The target is a VOC domain-containing protein.

Target sequence: MDADDRADSRADDRDVLAGARVATRLPARDLDRARRFYSEKLGLEPVDERPGGLLYRCGGADFVLFRSTGASPGTFTQMALEVGDIEAAVAELKRRGVVFEEVDVPGFRTEGGIAEIEGNYPSKGARGERGAWFHDSEGNLLGIGEPVY

Starting minibinder sequence: SSPLFPFTQEEIEEIKIYVEMLYKDLGKPVDVKVTDDGLIVDTEKGRFDITTFEALIAVILKYRSEKQ

The two are predicted to dock like this:
């Protein structure tokens, strides 16, 4: 038996990630505070808990809040939630105490926390998106988006 | 306009002035150049491009963070 038979399996190395599932990791300096924010403001409960992290499942995708000594800068969107009705979602989250970013600059303006975005990247056939942004209790920048076809 | 940067050339010129004002308010030097695709921004910490709305938002949020 020739020991070189294993070399042929490596011919598919460029496809090694094709079946992978994306799982977002978000830092949380205070995991208890983060759990309360996600529960009370976003209506999300962890599906699993470890001393250093909380696992969430939302719409069939996973993300984790992990205990950290620091925070992200909170200036780029770290995770976005696609919803079917952004006005309803934003209105409800505002009632729960979520503060949405308001922006009014040349060429880009929010109204009631919602902006219209032409040609969002790389959308699944959408011509744009309506978007809203807020920070969680730990300073992570999150987005809410509704595709526009 | 580009699918990655939805602003007209007129809007890009206005955004340039706006970014310059943000850095002036922070007391930090900046050089901002208009390109066909957006803006090139040179700062004391390095160069970056504003070629997407998310890059513009990031500049605004960083400014707000530093003013706190």
């Amino acid at each position: 038996m020739d020991a070189d038979d294993r070399a042929d399996s490596r011919a598919d190395d460029r496809d090694v990630l094709a079946g992978a599932r994306v799982a977002t990791r978000l830092p949380a300096r205070d995991l208890d505070r983060a759990r309360r924010f996600y529960s009370e403001k976003l209506g999300l409960e962890p599906v699993d808990e470890r001393p250093g992290g909380l696992l969430y499942r939302c719409g069939g995708a996973d993300f984790v809040l992990f205990r950290s000594t620091g925070a992200s800068p909170g200036t780029f969107t770290q995770m976005a939630l696609e919803v079917g009705d952004i006005e309803a979602a934003v209105a409800e989250l505002k009632r729960r105490g979520v503060v949405f970013e308001e922006v009014d600059v040349p060429g880009f303006r929010t109204e009631g926390g919602i902006a219209e975005i032409e040609g969002n990247y790389p959308s699944k056939g959408a011509r744009g998106e309506r978007g809203a942004w807020f920070h969680d209790s730990e300073g992570n920048l999150l987005g809410i988006g509704e595709p526009v076809y | 306009s580009s699918p990655l940067f939805p602003f007209t050339q007129e809007e890009i010129e206005e955004i340039k002035i706006y970014v310059e004002m943000l850095y002036k308010d922070l007391g930090k030097p900046v050089d901002v150049k208009v390109t066909d695709d957006g803006l090139i921004v040179d700062t004391e910490k390095g160069r970056f491009d504003i070629t997407t709305f998310e890059a513009l938002i990031a500049v605004i949020l960083k400014y707000r963070s530093e003013k706190q």

Every structure and binding outcome described here is a computational prediction, not a measurement.

The first variant puts glutamine in place of Glu14, which sits in the binder's first helix against target Pro106. Its predicted association with the target is on par with that of the starting design, which remains the current lead. Glutamine keeps the proline contact, suggesting that charge matters little here.

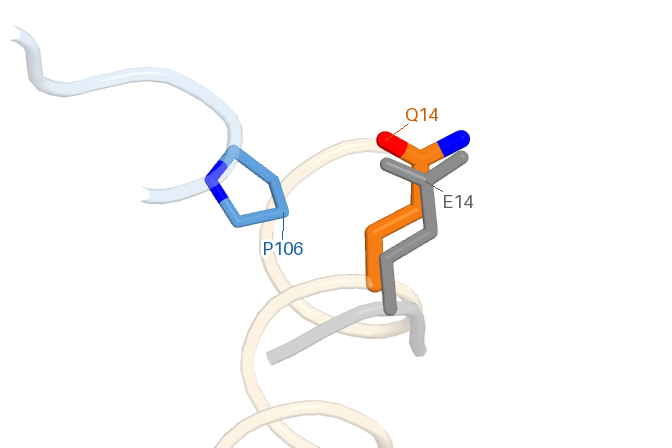
Glutamine (orange) in place of Glu14 (gray), with target Pro106 (blue). Dashes in these pictures mark polar contacts in a single prediction; the text goes by what most predictions agree on, which may be fewer bonds.

Next come histidine in place of Glu11, which touches target Gly107, and threonine in place of Leu61, a second-helix residue against target Thr75, Glu101 and Leu141. Predicted binding is impaired. Neither new residue can be placed reliably. Threonine may be too short to replace leucine, but either change could be responsible.

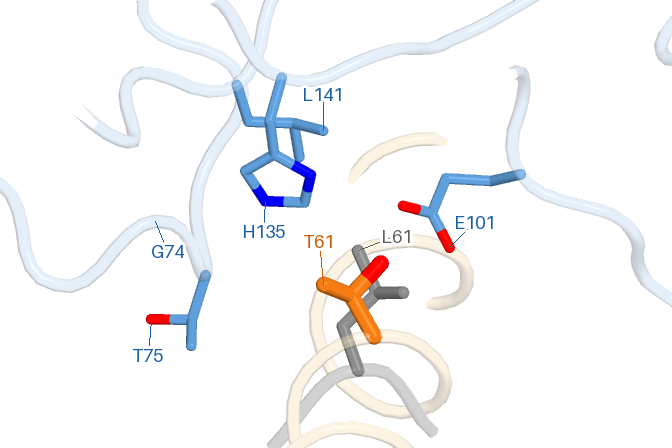
Threonine in place of Leu61, with target Thr75, Glu101 and Leu141.

Histidine in place of Leu4 alters a loop residue with no consistent target contact. The modelled complex seems just as tightly bound. Histidine finds no lasting partner either, so this position probably lies outside the interface.

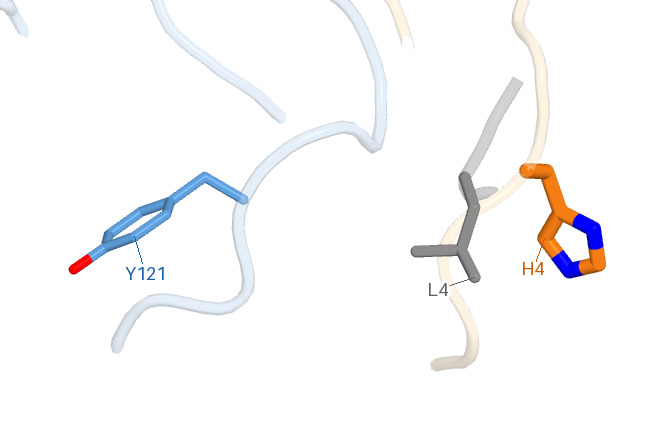
Histidine in place of Leu4, with target Tyr121.

Methionine goes in place of Glu54, a second-helix residue that only grazes target Phe76 and Thr77. Predicted association is disfavored relative to the current lead. The variant's placement is uncertain, and glutamate's faint contacts do not explain the loss.

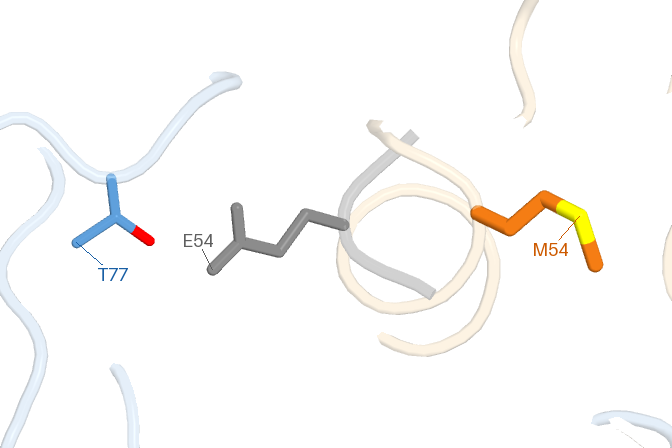
Methionine in place of Glu54, overlaid on the earlier pose, with target Thr77.

Methionine in place of Thr52 changes a loop residue that has no steady partner on the target. Computed binding is impaired. No dependable arrangement emerges, and the contacts offer no reason.

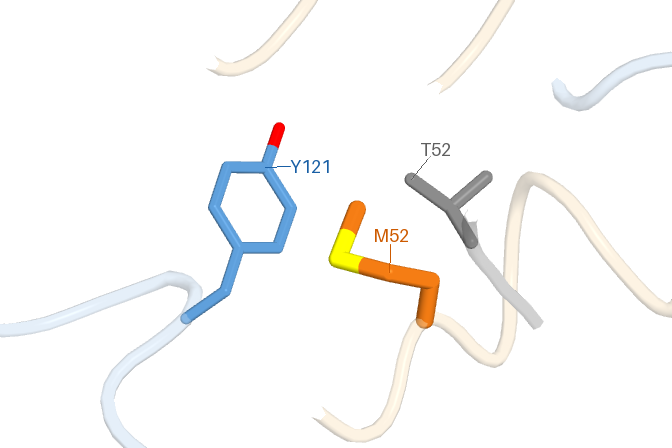
Methionine in place of Thr52, with target Tyr121.

The next variant combines isoleucine in place of Tyr18, which meets target Val105 from the first helix, with leucine in place of Ile57, which meets target Phe108 and Trp133 from the second. The modelled complex seems far more tightly bound, and this becomes the current lead. Both residues keep those partners. Binder Ile18 and Glu11 also reach target Pro106, and binder Leu56 reaches target Phe108. The nonpolar surfaces probably fit more closely, though this pair alone cannot assign the credit.

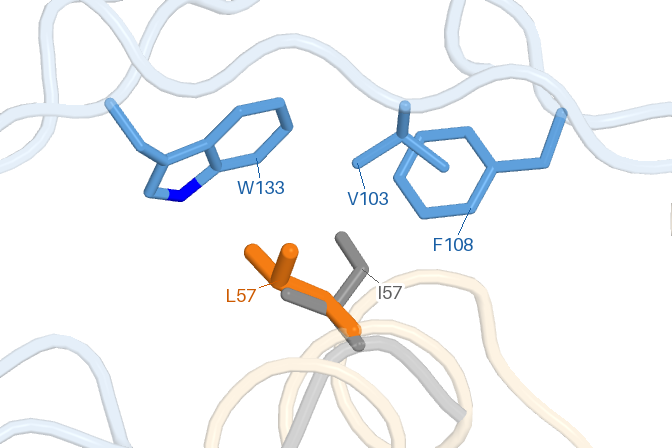
Leucine in place of Ile57, with target Val103, Phe108 and Trp133.

Proline goes in place of Arg64, a second-helix residue that forms a salt bridge with target Glu101 and a hydrogen bond to the backbone of target Glu102. Predicted association is strongly disfavored, with no reliable bound arrangement. Proline can supply neither interaction and tends to break helices, so both effects may contribute.

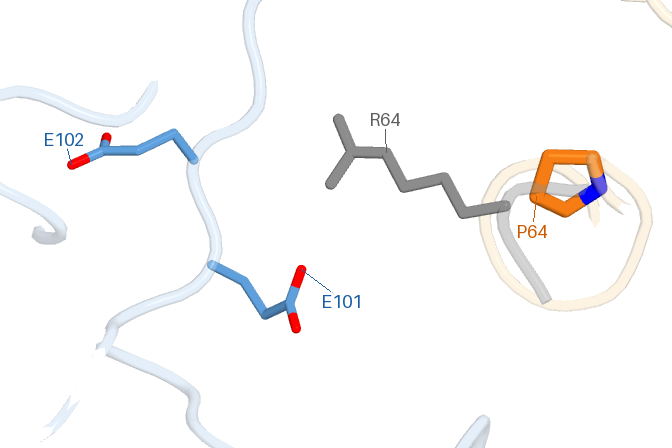
Proline in place of Arg64, overlaid on the earlier pose, with target Glu101 and Glu102.

Glutamate in place of Phe53 changes a second-helix residue resting on target Phe108 and Ile117. Predicted binding is improved, and the change is kept. Glutamate retains both contacts and hydrogen-bonds to the backbone of target Glu118. Binder Glu54 now hydrogen-bonds to target Thr77 and touches target Trp133, while binder Leu56 leaves target Phe108. Removing the bulky ring may let this end of the helix settle more favorably.

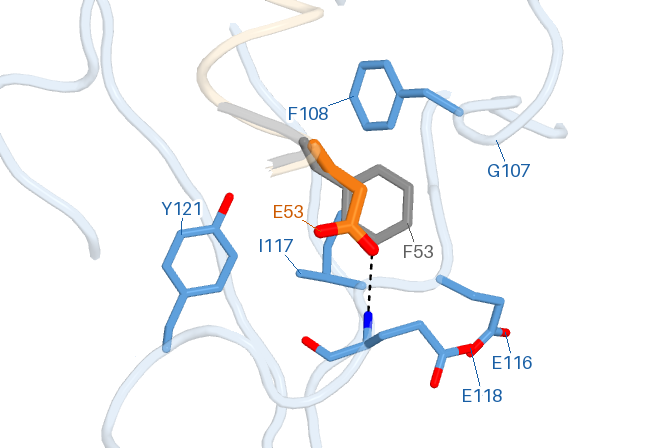
Glutamate in place of Phe53, with target Phe108, Ile117 and Glu118.

Valine then goes in place of Glu53, the residue contacting target Phe108, Ile117 and Glu118. The modelled complex seems just as tightly bound, so glutamate stays. Valine keeps the packing without the hydrogen bond, which therefore looks dispensable. Nearby shifts may compensate: binder Leu56 and Ala58 gain target Phe108 and Thr75, respectively, although binder Glu54 loses target Trp133.

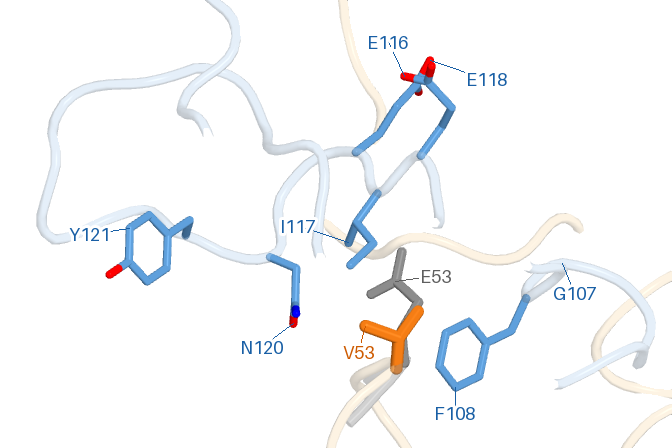
Valine in place of Glu53, with target Phe108, Ile117 and Glu118.

Leucine in place of Ala58 enlarges a second-helix side chain facing target Phe76. Predicted association is strongly disfavored relative to the current lead. The leucine cannot be positioned with confidence; plausibly the helix lies too close to the target loop to admit it.

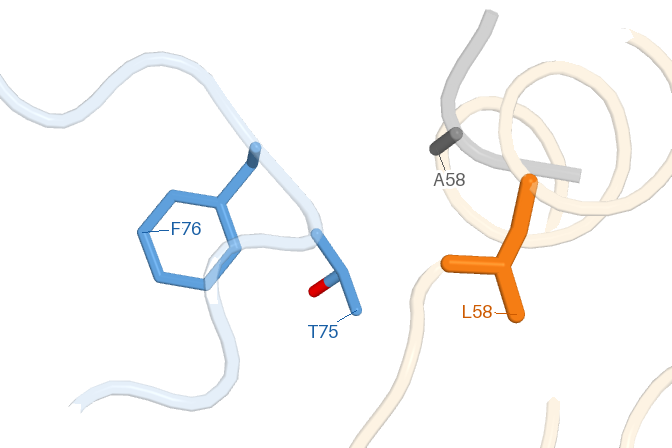
Leucine in place of Ala58, with target Thr75 and Phe76.

Isoleucine in place of Leu57 restores the starting residue against target Phe108 and Trp133. Computed binding is impaired. Isoleucine keeps both partners and even adds target Val103, so extra contacts need not mean a better fit. Leucine, branching farther from the backbone, may suit the helix and these rings better, and probably contributes to the earlier paired gain.

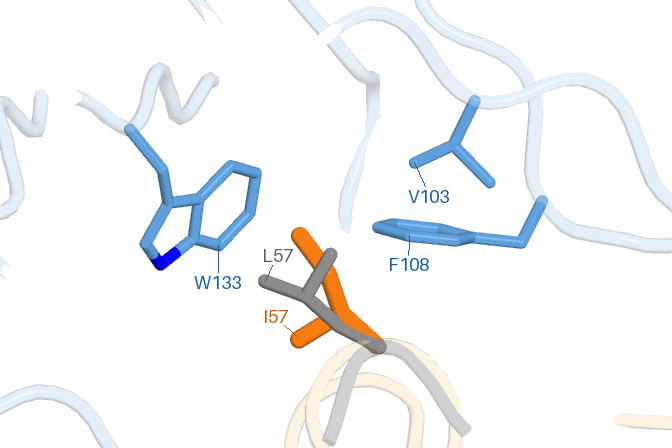
Isoleucine in place of Leu57, with target Val103, Phe108 and Trp133.

Serine in place of Ala58 revisits the position beside target Phe76. The modelled complex seems more tightly bound, and serine joins the current lead. It keeps that contact and hydrogen-bonds to the backbone of target Thr75, while binder Glu11 loses target Gly107. Serine appears small enough to fit while offering the backbone a polar partner.

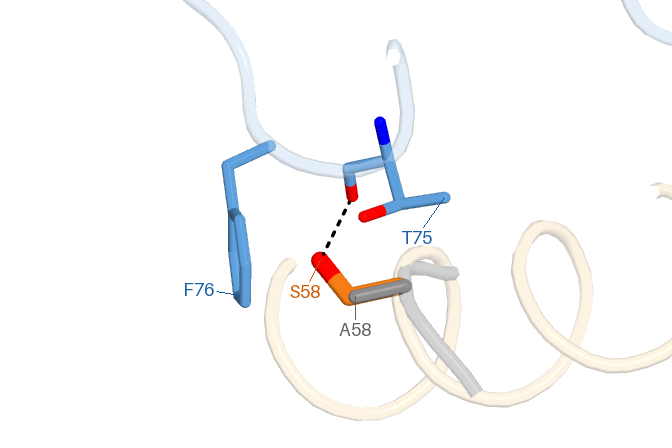
Serine in place of Ala58, with target Thr75 and Phe76.

Leucine in place of Glu11, now touching target Pro106, comes with phenylalanine in place of Leu61, which lies against target Thr75, Glu101 and Leu141. Predicted association is strongly disfavored. Both keep their partners, binder Leu11 and Leu56 add target Gly107, and binder Phe61 adds target Trp133. However, binder Ile18 leaves target Val105, and binder Ser58 loses its hydrogen bond. The larger ring may wedge the binder out of position, though the two changes are not separated.

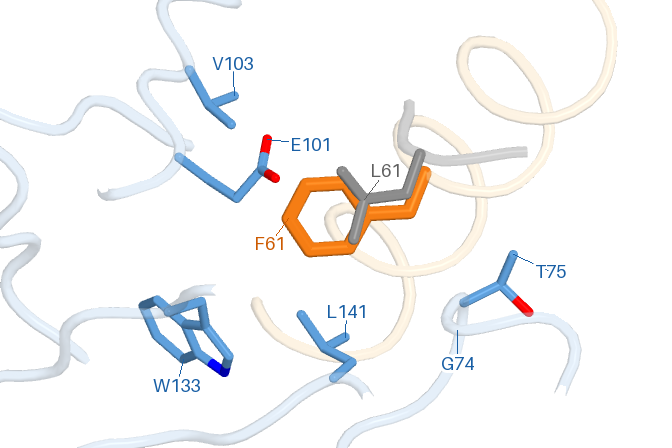
Phenylalanine in place of Leu61, with target Thr75, Glu101, Trp133 and Leu141.

In the second helix, leucine goes in place of Ile60, which touches target Val103, and glutamate in place of Lys62, which touches target Thr75 and Phe76. Predicted binding is preserved, and the current lead stands. Leu60 shifts to target Val105, and Glu62 keeps only target Thr75. Binder Glu11 regains target Gly107, but binder Ile15 loses target Pro106 and binder Arg64 its backbone hydrogen bond. These shifts may roughly cancel.

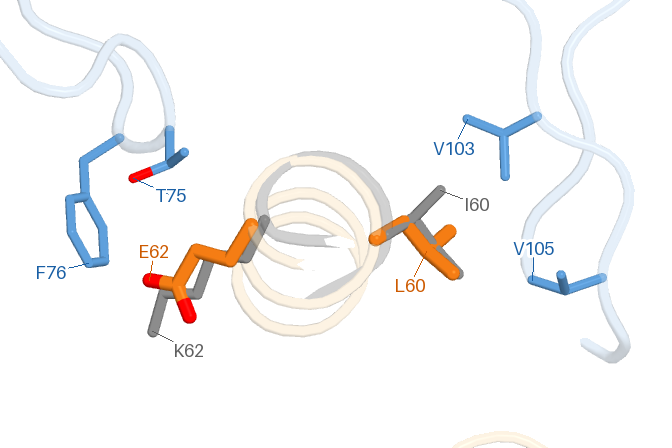
Leucine in place of Ile60 and glutamate in place of Lys62, with target Thr75, Phe76, Val103 and Val105.

Tyrosine in place of Ile60 offers target Val103 an aromatic neighbor. The modelled complex seems more loosely bound. That contact survives, but binder Ile18 loses target Val105 and binder Arg64 no longer bonds to target Glu102. The ring's bulk probably displaces these neighbors.

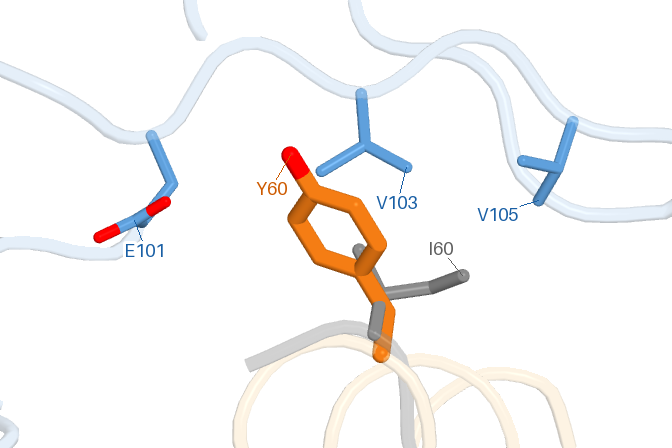
Tyrosine in place of Ile60, with target Glu101, Val103 and Val105.

Another variant has leucine in place of Glu53 and asparagine in place of Ser58. In the current lead, Glu53 touches target Phe108 and Ile117 and bonds to the target backbone at Glu118 and Gly119, while Ser58 engages target Thr75 and Phe76. Predicted association is disfavored. Leucine keeps only the packing, asparagine reproduces serine's contacts, and binder Glu11 regains target Gly107. Since valine is tolerated at 53 without hydrogen bonds, side-chain size or shape at either site may be the cause.

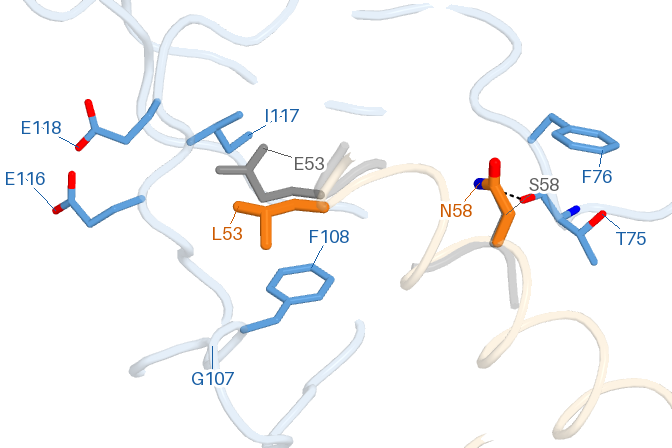
Leucine in place of Glu53 and asparagine in place of Ser58, with target Thr75, Phe76, Phe108 and Ile117.

Glutamate in place of Arg64 reverses the charge of the residue engaging target Glu101 and Glu102. Computed binding is impaired. The salt bridge and hydrogen bond disappear, and the new carboxylate sits near target Glu101, where the like charges probably repel.

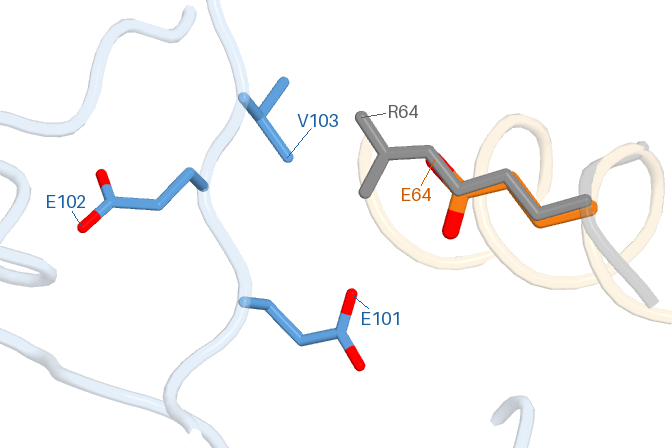
Glutamate in place of Arg64, with target Glu101, Glu102 and Val103.

Leucine in place of Ile15 reshapes a first-helix contact with target Pro106. The modelled complex seems more tightly bound, and the change is kept. Leucine spans target Val105 and Pro106, and binder Glu11 recovers target Gly107, although binder Glu53 loses its bond to target Gly119. Fuller coverage of this nonpolar loop is the likely benefit.

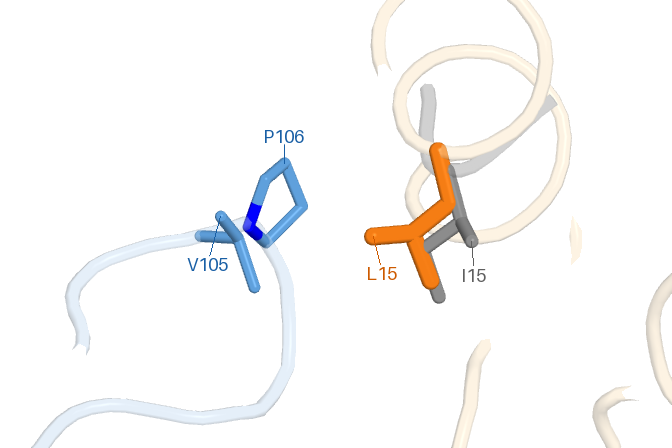
Leucine in place of Ile15, with target Val105 and Pro106.

That variant is the best overall. It carries Leu15, Ile18, Glu53, Leu57 and Ser58, has a confidently modelled interface, and is predicted to bind far better than the start.

Final sequence: SSPLFPFTQEEIEELKIIVEMLYKDLGKPVDVKVTDDGLIVDTEKGRFDITTEEALLSVILKYRSEKQ

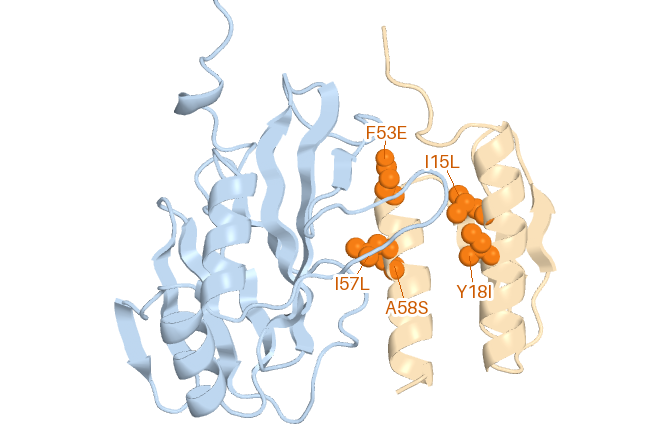
The final complex, with the target pale blue, the binder pale orange and side chains that differ from the start as orange spheres.

The predictions favor a binder that covers this target's nonpolar patches with well-shaped aliphatic side chains. In the first helix, Leu15 and Ile18 cover target Val105 and Pro106. In the second, Leu57 meets target Phe108 and Trp133, Ile60 meets target Val105, and Leu61 lies against target Thr75, Glu101 and Leu141.

Around that core, they favor a small hydrogen-bond donor at binder position 58 for the backbone of target Thr75, and arginine at 64 for target Glu101 and Glu102. Binder position 53 accepts glutamate or valine, and Thr52 and Glu54 both fare better than methionine.

In the binder, the predictions argue against leucine at 58, aromatic rings at 53 and 60 and possibly 61, isoleucine at 15 or 57, and proline or a negative charge at 64.